# Side-chain edits in a minibinder against a DUF4280 domain-containing protein

A phenylalanine in a surface loop marked the modelled binding site on the target, a DUF4280 domain-containing protein. The binder was a 68-residue miniprotein that faced this site with four strands and their neighbouring loops.

Target sequence: MSKPAATSTALMLCSFGVAPASLNVLPTSGVLIEGKPAATITDSAPMLNVPPFGMCTSLANPTVAAATAAAMGVLTPMPCIPATTPWVNGATQTLIGGKPALTLGAQCTCANGGVIQILNPGSMTTLEG

Starting binder sequence: DKYSMLVYRNPDGETKIFFNKDDPDDWISITQDKNGRFLLASSEEPYYARFLSKKEAIKLIEEMMKKL

A model of the two together, with the target as the first chain:
């Protein structure tokens, strides 16, 4: 089944993040979808492709754990520092620069325990299988 | 335009409820921590999370669910 293509500016949310974040895709492949660089499953580099999700609420994040302990156990969010791995569940039949295209429905994980999903793929009309 | 709702139930006992429109500048994030406290963040003040009482959190969630 075809799924909406993800591009630079795709909107994402982390299960432990308080704010959405926009995917930043470098234009190295030369492929544009609706005028924006097309994303692949390897567009997962922390702080480059995946910017912070505002504040993080995960106690597996050591700065959150330390701040929460200092606050006598009251959950104290701290700035998100993504620790992301490559996306899974991208396109099965579409390659961009030899890599599977990133699509709506893909997931990325963070070492602090977060599951990252695409809320808005950034493309309006482009579907990829 | 209507809001979308996303619910994360994290393994540490935290639950996050996220409401957004397609516009990245219109969202509300409500987190219930493992101790039952509610934390609010929103697009109006994205770097300042504040606690809500249980009554306030339930009322806000009910209000947002009417906008789905």
């Amino acid at each position: 089944m075809s799924k909406p293509a993800a591009t630079s500016t795709a909107l994402m949310l982390c299960s432990f993040g308080v704010a959405p974040a926009s995917l930043n895709v470098l234009p190295t492949s030369g492929v544009l979808i609706e005028g924006k660089p097309a994303a692949t499953i390897t567009d997962s580099a922390p702080m480059l492709n995946v910017p912070p999700f505002g504040m993080c609420t995960s106690l597996a994040n050591p700065t959150v754990a330390a701040a929460t302990a200092a606050a006598m156990g009251v959950l104290t969010p701290m700035p998100c520092i993504p620790a992301t791995t490559p996306w899974v569940n991208g396109a099965t039949q579409t390659l961009i620069g030899g890599k599977p295209a990133l699509t709506l429905g893909a997931q990325c994980t963070c070492a602090n325990g977060g599951v990252i999903q695409i809320l808005n793929p950034g493309s309006m009309t482009t579907l990829e299988g | 335009d209507k809001y979308s709702m996303l619910v994360y139930r994290n393994p540490d006992g935290e639950t996050k409820i996220f409401f957004n429109k397609d516009d990245p500048d219109d969202w509300i994030s409500i987190t219930q921590d493992k101790n039952g406290r509610f934390l609010l963040a929103s697009s109006e003040e994205p770097y300042y999370a504040r606690f809500l009482s249980k009554k306030e959190a339930i009322k806000l969630i009910e209000e947002m669910m009417k906008k789905l």

All structures and outcomes were computed, with prediction rather than experiment deciding each comparison. In every round, edits were applied to the running best and the variant was judged against it.

## The binder strands around target Phe16

Round 1 introduced Y8E+D12G, and computed binding went down sharply. On the binder's first strand, Tyr8 had rested against target Leu13, Cys14 and Ser15, with hydrogen bonds to Gln117 and the Leu13 backbone. In the next loop, binder Asp12 had touched target Phe16. The variant could not be placed reliably, leaving open whether a charge beside Leu13 or a more flexible loop was responsible.

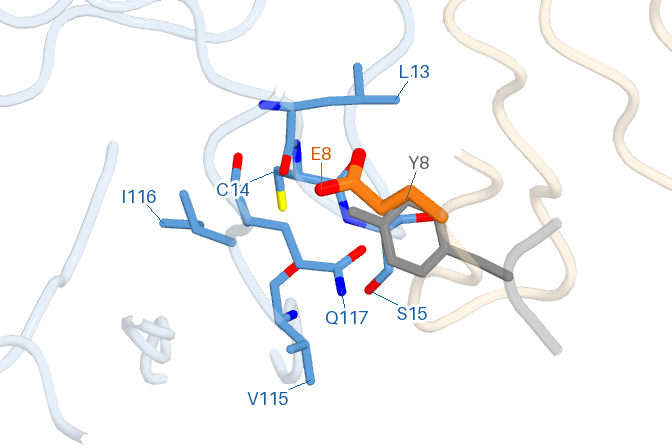
Y8E is overlaid on the earlier pose near target Leu13, Ser15 and Gln117, with the old side chain gray, the new one orange and target residues blue. Only one of the repeated predictions is pictured each time, with dashes for its possible hydrogen bonds; the description keeps to bonds found in a majority of the models.

In round 2, N10M+K16Q was predicted to be severely damaging. Binder Asn10 had hydrogen-bonded to the side chain and backbone of target Ser15, while binder Lys16, on the second strand, had lain along target Ser15 to Gly17 and bonded to the Gly17 backbone. No dependable pose emerged, although methionine's lack of an amide and glutamine's shorter reach were both plausible costs.

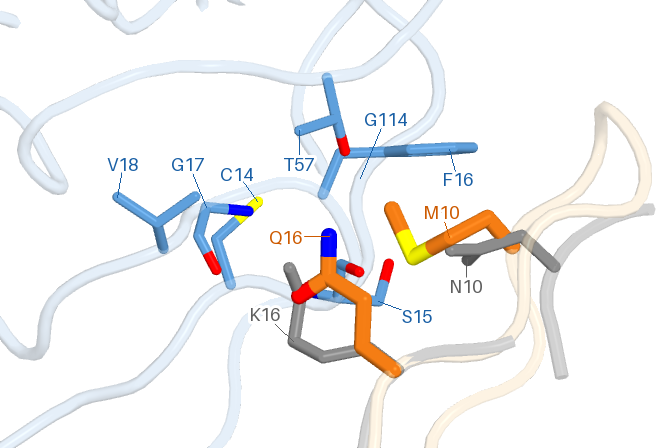
N10M and K16Q are superimposed on the earlier pose beside target Ser15, Phe16 and Gly17.

L6Y+K16L+P46L, in round 3, came out far behind in the prediction. Binder Leu6 and Pro46 had only grazed the target, whereas leucine at position 16 removed an amine that had bonded to the target loop. The new arrangement was uncertain, and the loss could not be assigned to one edit.

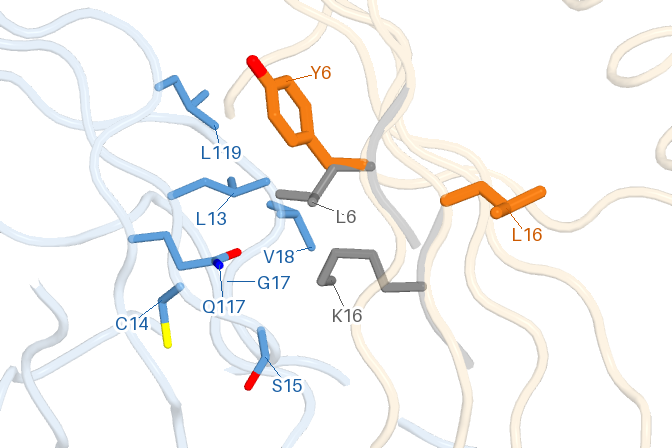
L6Y and K16L are laid onto the earlier pose near target Leu13, Gly17 and Leu119.

With Y8I+K16I+F18Y in round 4, predicted affinity fell steeply. The isoleucines could not supply the side-chain hydrogen bonds of binder Tyr8 and Lys16. Binder Phe18, which had sat among target Leu13, Pro20 and Leu119, acquired a hydroxyl that may have suited those nonpolar neighbours poorly. There was no trustworthy pose to confirm either explanation.

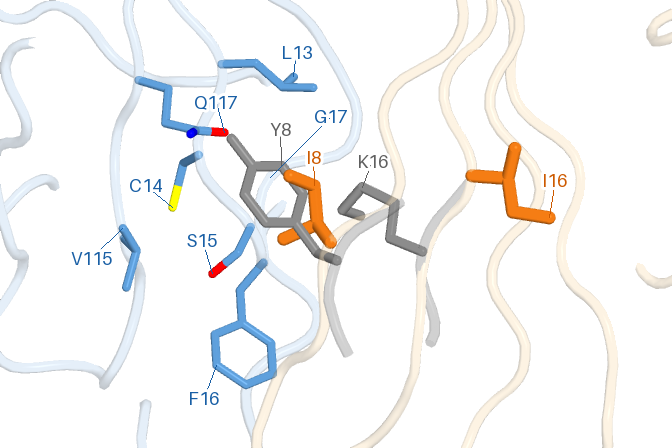
Y8I and K16I are overlaid on the earlier pose alongside target Leu13, Ser15, Phe16 and Gln117.

Round 5 tested Y8L+N10Y+R37W, which was predicted to destabilize the complex greatly, so the starting design remained the running best. Bulky rings replaced binder Asn10, the partner of target Ser15, and fourth-strand Arg37, which had touched target Val74. Crowding near Ser15 was possible, but the variant's placement was too doubtful to tell.

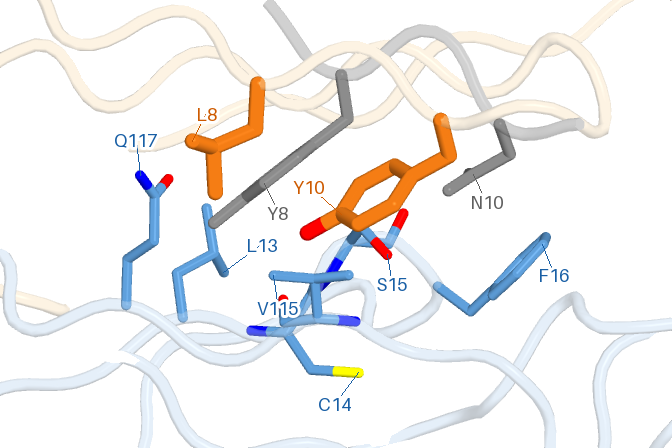
Y8L and N10Y are superimposed on the earlier pose near target Leu13, Ser15 and Phe16.

## The flanking loops and the target's leucine patch

Round 6 combined P24E+F51R, and predicted affinity rose substantially. Both edits lay in binder loops. Pro24 had only brushed target Leu11 and Pro20, whereas Glu24 hydrogen-bonded to target Ser22. Arg51 exchanged the phenylalanine's contact with target Val74 for a hydrogen bond to the Leu75 backbone. Binder Asp23 also reached target Leu11, while binder Tyr8 left target Cys14. New polar anchors on separate target segments probably helped, though their contributions were not separated. Both edits were carried forward.

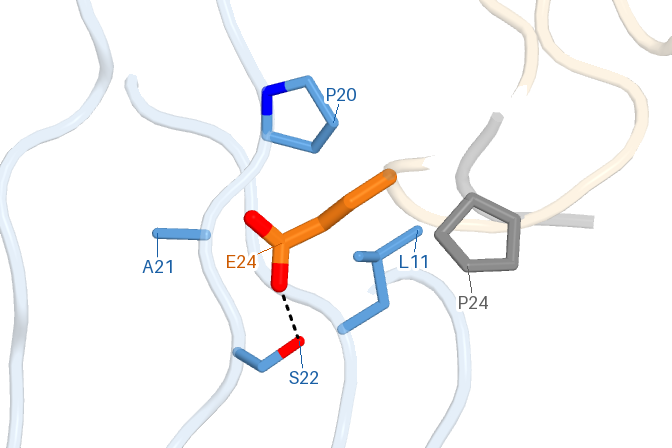
P24E is shown with target Leu11, Pro20, Ala21 and Ser22.

After F18P+A41G in round 7, computed binding went far down. The edits removed the binder's ring beside target Leu13 and its methyl group against target Val18. No reliable pose was obtained. Both positions lay in strands, where proline interrupts backbone hydrogen bonding and glycine adds flexibility, so the binder's fold may also have suffered.

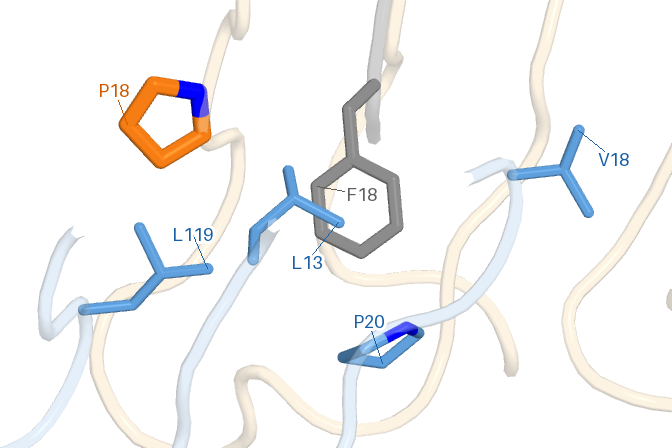
F18P is laid onto the earlier pose among target Leu13, Val18, Pro20 and Leu119.

In round 8, L6R+N20I+L52I was predicted to be advantageous. Binder Asn20, on the second strand, had scarcely reached target Leu11, but Ile20 settled against Leu11, Pro20 and Leu119, a chemically sensible match for that nonpolar patch. Binder Arg6 lay against target Leu13, and position 52 made no lasting contact before or after. Binder Phe18 shifted from target Pro20 and Leu119 to Val18 and Ala19, and binder Lys16 moved its hydrogen bond from target Gly17 to Thr57. Fuller coverage of the leucines may have explained the gain, and all three edits entered the running best.

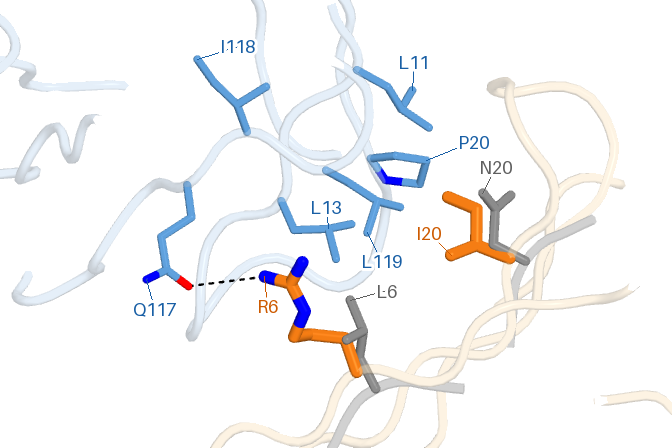
N20I and L6R appear beside target Leu11, Leu13, Pro20 and Leu119.

Round 9 applied E14I+F18R+E24Q, and the variant came out far behind in the prediction. Binder Ile14 touched target Phe16 and Leu75 but lacked the glutamate's bond to Thr57. Binder Gln24 left target Ala21 and Ser22 for Leu11. Binder Arg18 bonded to the target backbone at Cys14 and Gly17 while giving up Val18 and Ala19. The new hydrogen bonds apparently did not repay the lost contacts or the cost of a charge in nonpolar surroundings.

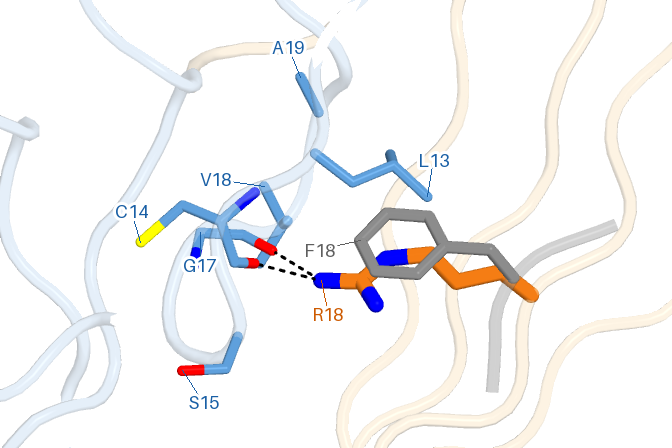
F18R is shown with target Leu13, Cys14, Gly17, Val18 and Ala19.

## The central loop and the surface near target Thr57

D12S+K16M+Y47F, in round 10, was predicted to be strongly damaging. Binder Met16 turned toward target Leu13 and Val18, abandoning the lysine's contacts along Ser15 to Gly17 and its bond to Thr57. Binder Ser12 still touched target Phe16, and binder Phe47 traded target Met55 for Pro52. Binder Arg6 and Tyr8 lost contacts too, suggesting a disturbance that spread beyond any single hydrogen bond.

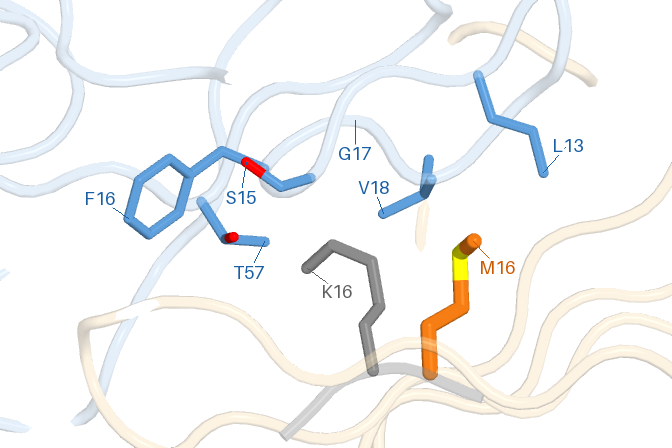
K16M is shown among target Leu13, Phe16, Val18 and Thr57.

Round 11 brought D22S+A49P, which left computed binding about level. The backbone of binder Ser22 hydrogen-bonded to target Asn120, and binder Pro49 nestled against target Met55 and Pro77, where both original residues had made only glancing contact. These extra peripheral contacts gave no clear benefit, and the edits were not kept.

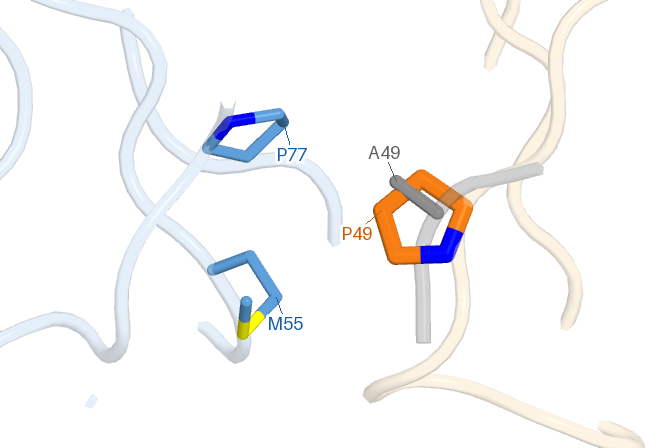
A49P appears with target Met55 and Pro77.

In round 12, K16T+R37Y was predicted to be tolerated, without displacing the running best. Binder Thr16 kept only a faint touch on target Ser15, and binder Tyr37 hardly reached target Val74. Binder Glu14, however, gained packing against target Thr57 and Leu75, which may have compensated. Lys16 was therefore replaceable in this setting, and its removal alone was not a sufficient explanation for the earlier losses.

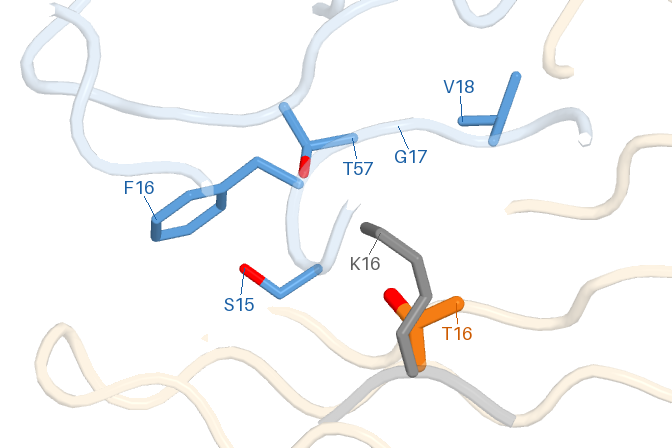
K16T is shown beside target Ser15, Phe16, Gly17 and Thr57.

With Y8L+E14Q in round 13, computed binding went up. Binder Leu8 preserved the packing against target Leu13 and Ser15 without the tyrosine's bond to Gln117. Binder Gln14 stayed against target Phe16 and bonded to the backbone of Thr57 as well as its side chain. An amide can donate hydrogen bonds that a carboxylate cannot, which offered a plausible reason, though neither edit was tested alone. Elsewhere, binder Asp23 met target Leu11, and binder Ile20 lost target Pro20 and Leu119. Both edits were retained. Y8L had also appeared in round 5, so its companions or the surrounding design evidently mattered.

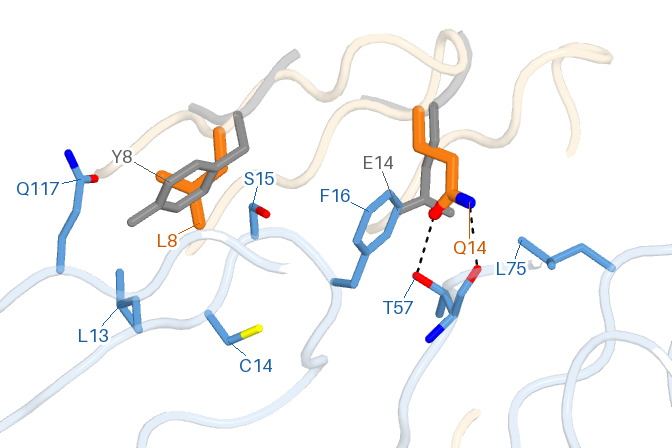
Y8L and E14Q are shown with target Leu13, Ser15, Phe16, Thr57 and Gln117.

## The rim and the adjoining strand face

Round 14 tested E24T+Y47G+Y48K, and predicted affinity was essentially unchanged. Binder Thr24 touched target Pro20 and Ala21 but lost the bonds to Ser22. Glycine at binder position 47 gave up nearly all of the tyrosine's contact with target Pro52, Gly54, Met55 and Pro79, while position 48 remained marginal. These loop contacts seemed dispensable here, which cautioned against crediting round 6 to Glu24 alone. The variant was set aside.

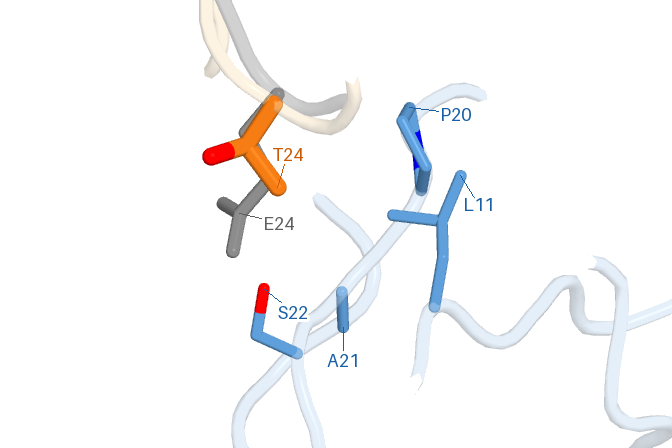
E24T appears near target Pro20, Ala21 and Ser22.

K16S+D33M+P46Y, in round 15, was predicted to destabilize the complex markedly. Binder Ser16 only skimmed target Ser15, Met33 kept the aspartate's contact with target Leu75, and Tyr46 gained packing against target Gly54 and a bond to the Pro52 backbone. Meanwhile, binder Arg51 lost its bond to the target Leu75 backbone. Because a similar retreat at position 16 had been tolerated in round 12, disruption near Leu75 was a reasonable, unproven suspect.

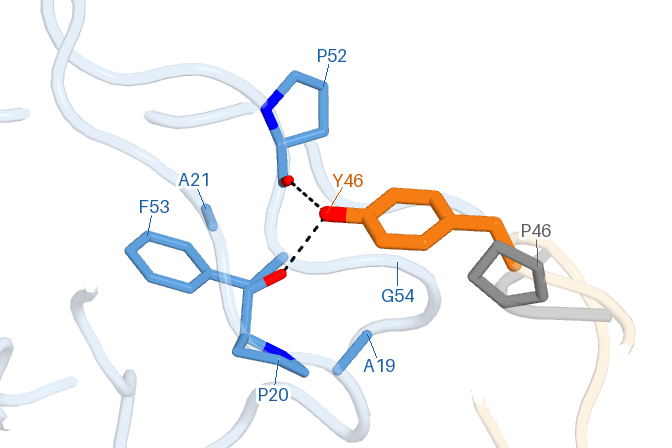
P46Y is shown beside target Pro52, Phe53 and Gly54.

In round 16, L8M+N10T came out roughly even in the prediction and was not adopted. Binder Met8 added target Cys14 to the leucine's contacts. Binder Thr10 stayed against target Ser15 and Phe16 without the asparagine's hydrogen bonds. Binder Lys16 picked up a bond to the Ser15 backbone, perhaps offsetting that loss.

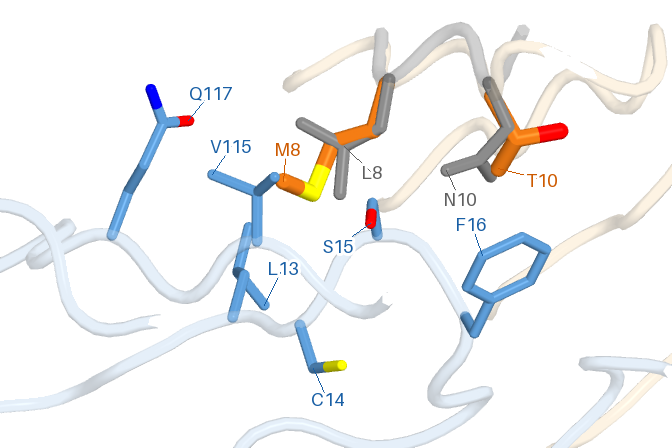
L8M and N10T appear with target Leu13, Cys14, Ser15 and Phe16.

Round 17 introduced T31Y+L39M, and predicted affinity fell a long way. On the binder's third strand, Thr31 had lightly touched target Val18, whereas Tyr31 reached Thr57. On the fourth, Met39 lost the leucine's contact with target Pro77. Binder Ala41 also parted from target Val18, and binder Arg51 again lost its bond to target Leu75. The larger ring may have propped this side of the interface open, although Met39 could equally have contributed.

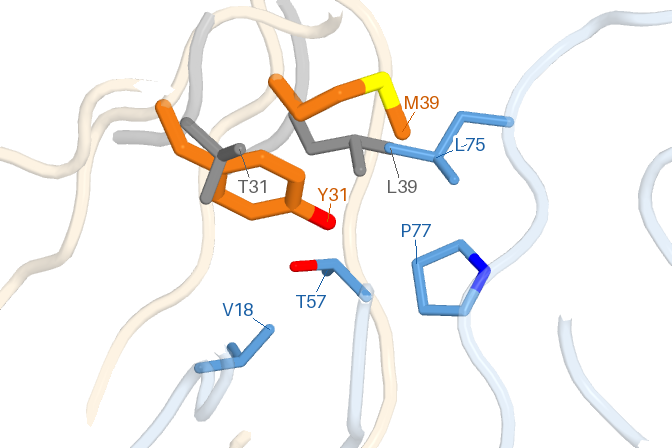
T31Y and L39M are shown with target Val18, Thr57, Leu75 and Pro77.

## The interface as a whole

The best design overall was that of round 13. It carried L6R+Y8L+E14Q+N20I+P24E+F51R+L52I, came out far ahead of the start in the prediction, and had a confidently modelled interface.

Final binder sequence: DKYSMRVLRNPDGQTKIFFIKDDEDDWISITQDKNGRFLLASSEEPYYARRISKKEAIKLIEEMMKKL

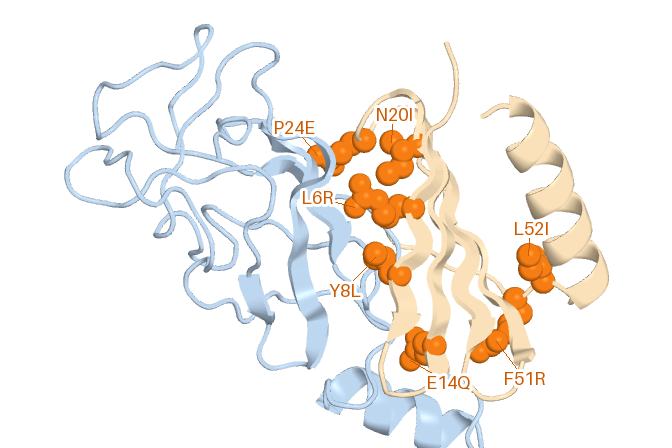
The whole final complex is shown with the target pale blue, the binder pale orange and the side chains that differ from the start as orange spheres.

The predictions favored nonpolar cover for target Leu11, Leu13 and Val18 to Pro20. In the binder this meant leucine or methionine at position 8, phenylalanine at 18 and isoleucine at 20, supported by the long side chain of Arg6, the small Ala41 and the unedited Trp27. Around target Ser15, Phe16 and Thr57, they favored polar binder residues: a compact asparagine or threonine at 10, glutamine at 14 and lysine at 16, where threonine was tolerated once. Toward target Leu75 and Pro77, they favored an arginine at binder position 51 that could reach the backbone, together with leucine at 39. Binder positions 22, 24 and 47 to 49 were more permissive.

Since edits always came in groups, the liabilities were inferred. The predictions disfavored variants with charge at binder position 8 or 18, large side chains at 10 or 31, nonpolar residues at 16, or proline and glycine in the contacting strands. Added contacts at the rim brought no predicted gain when the established ones slipped.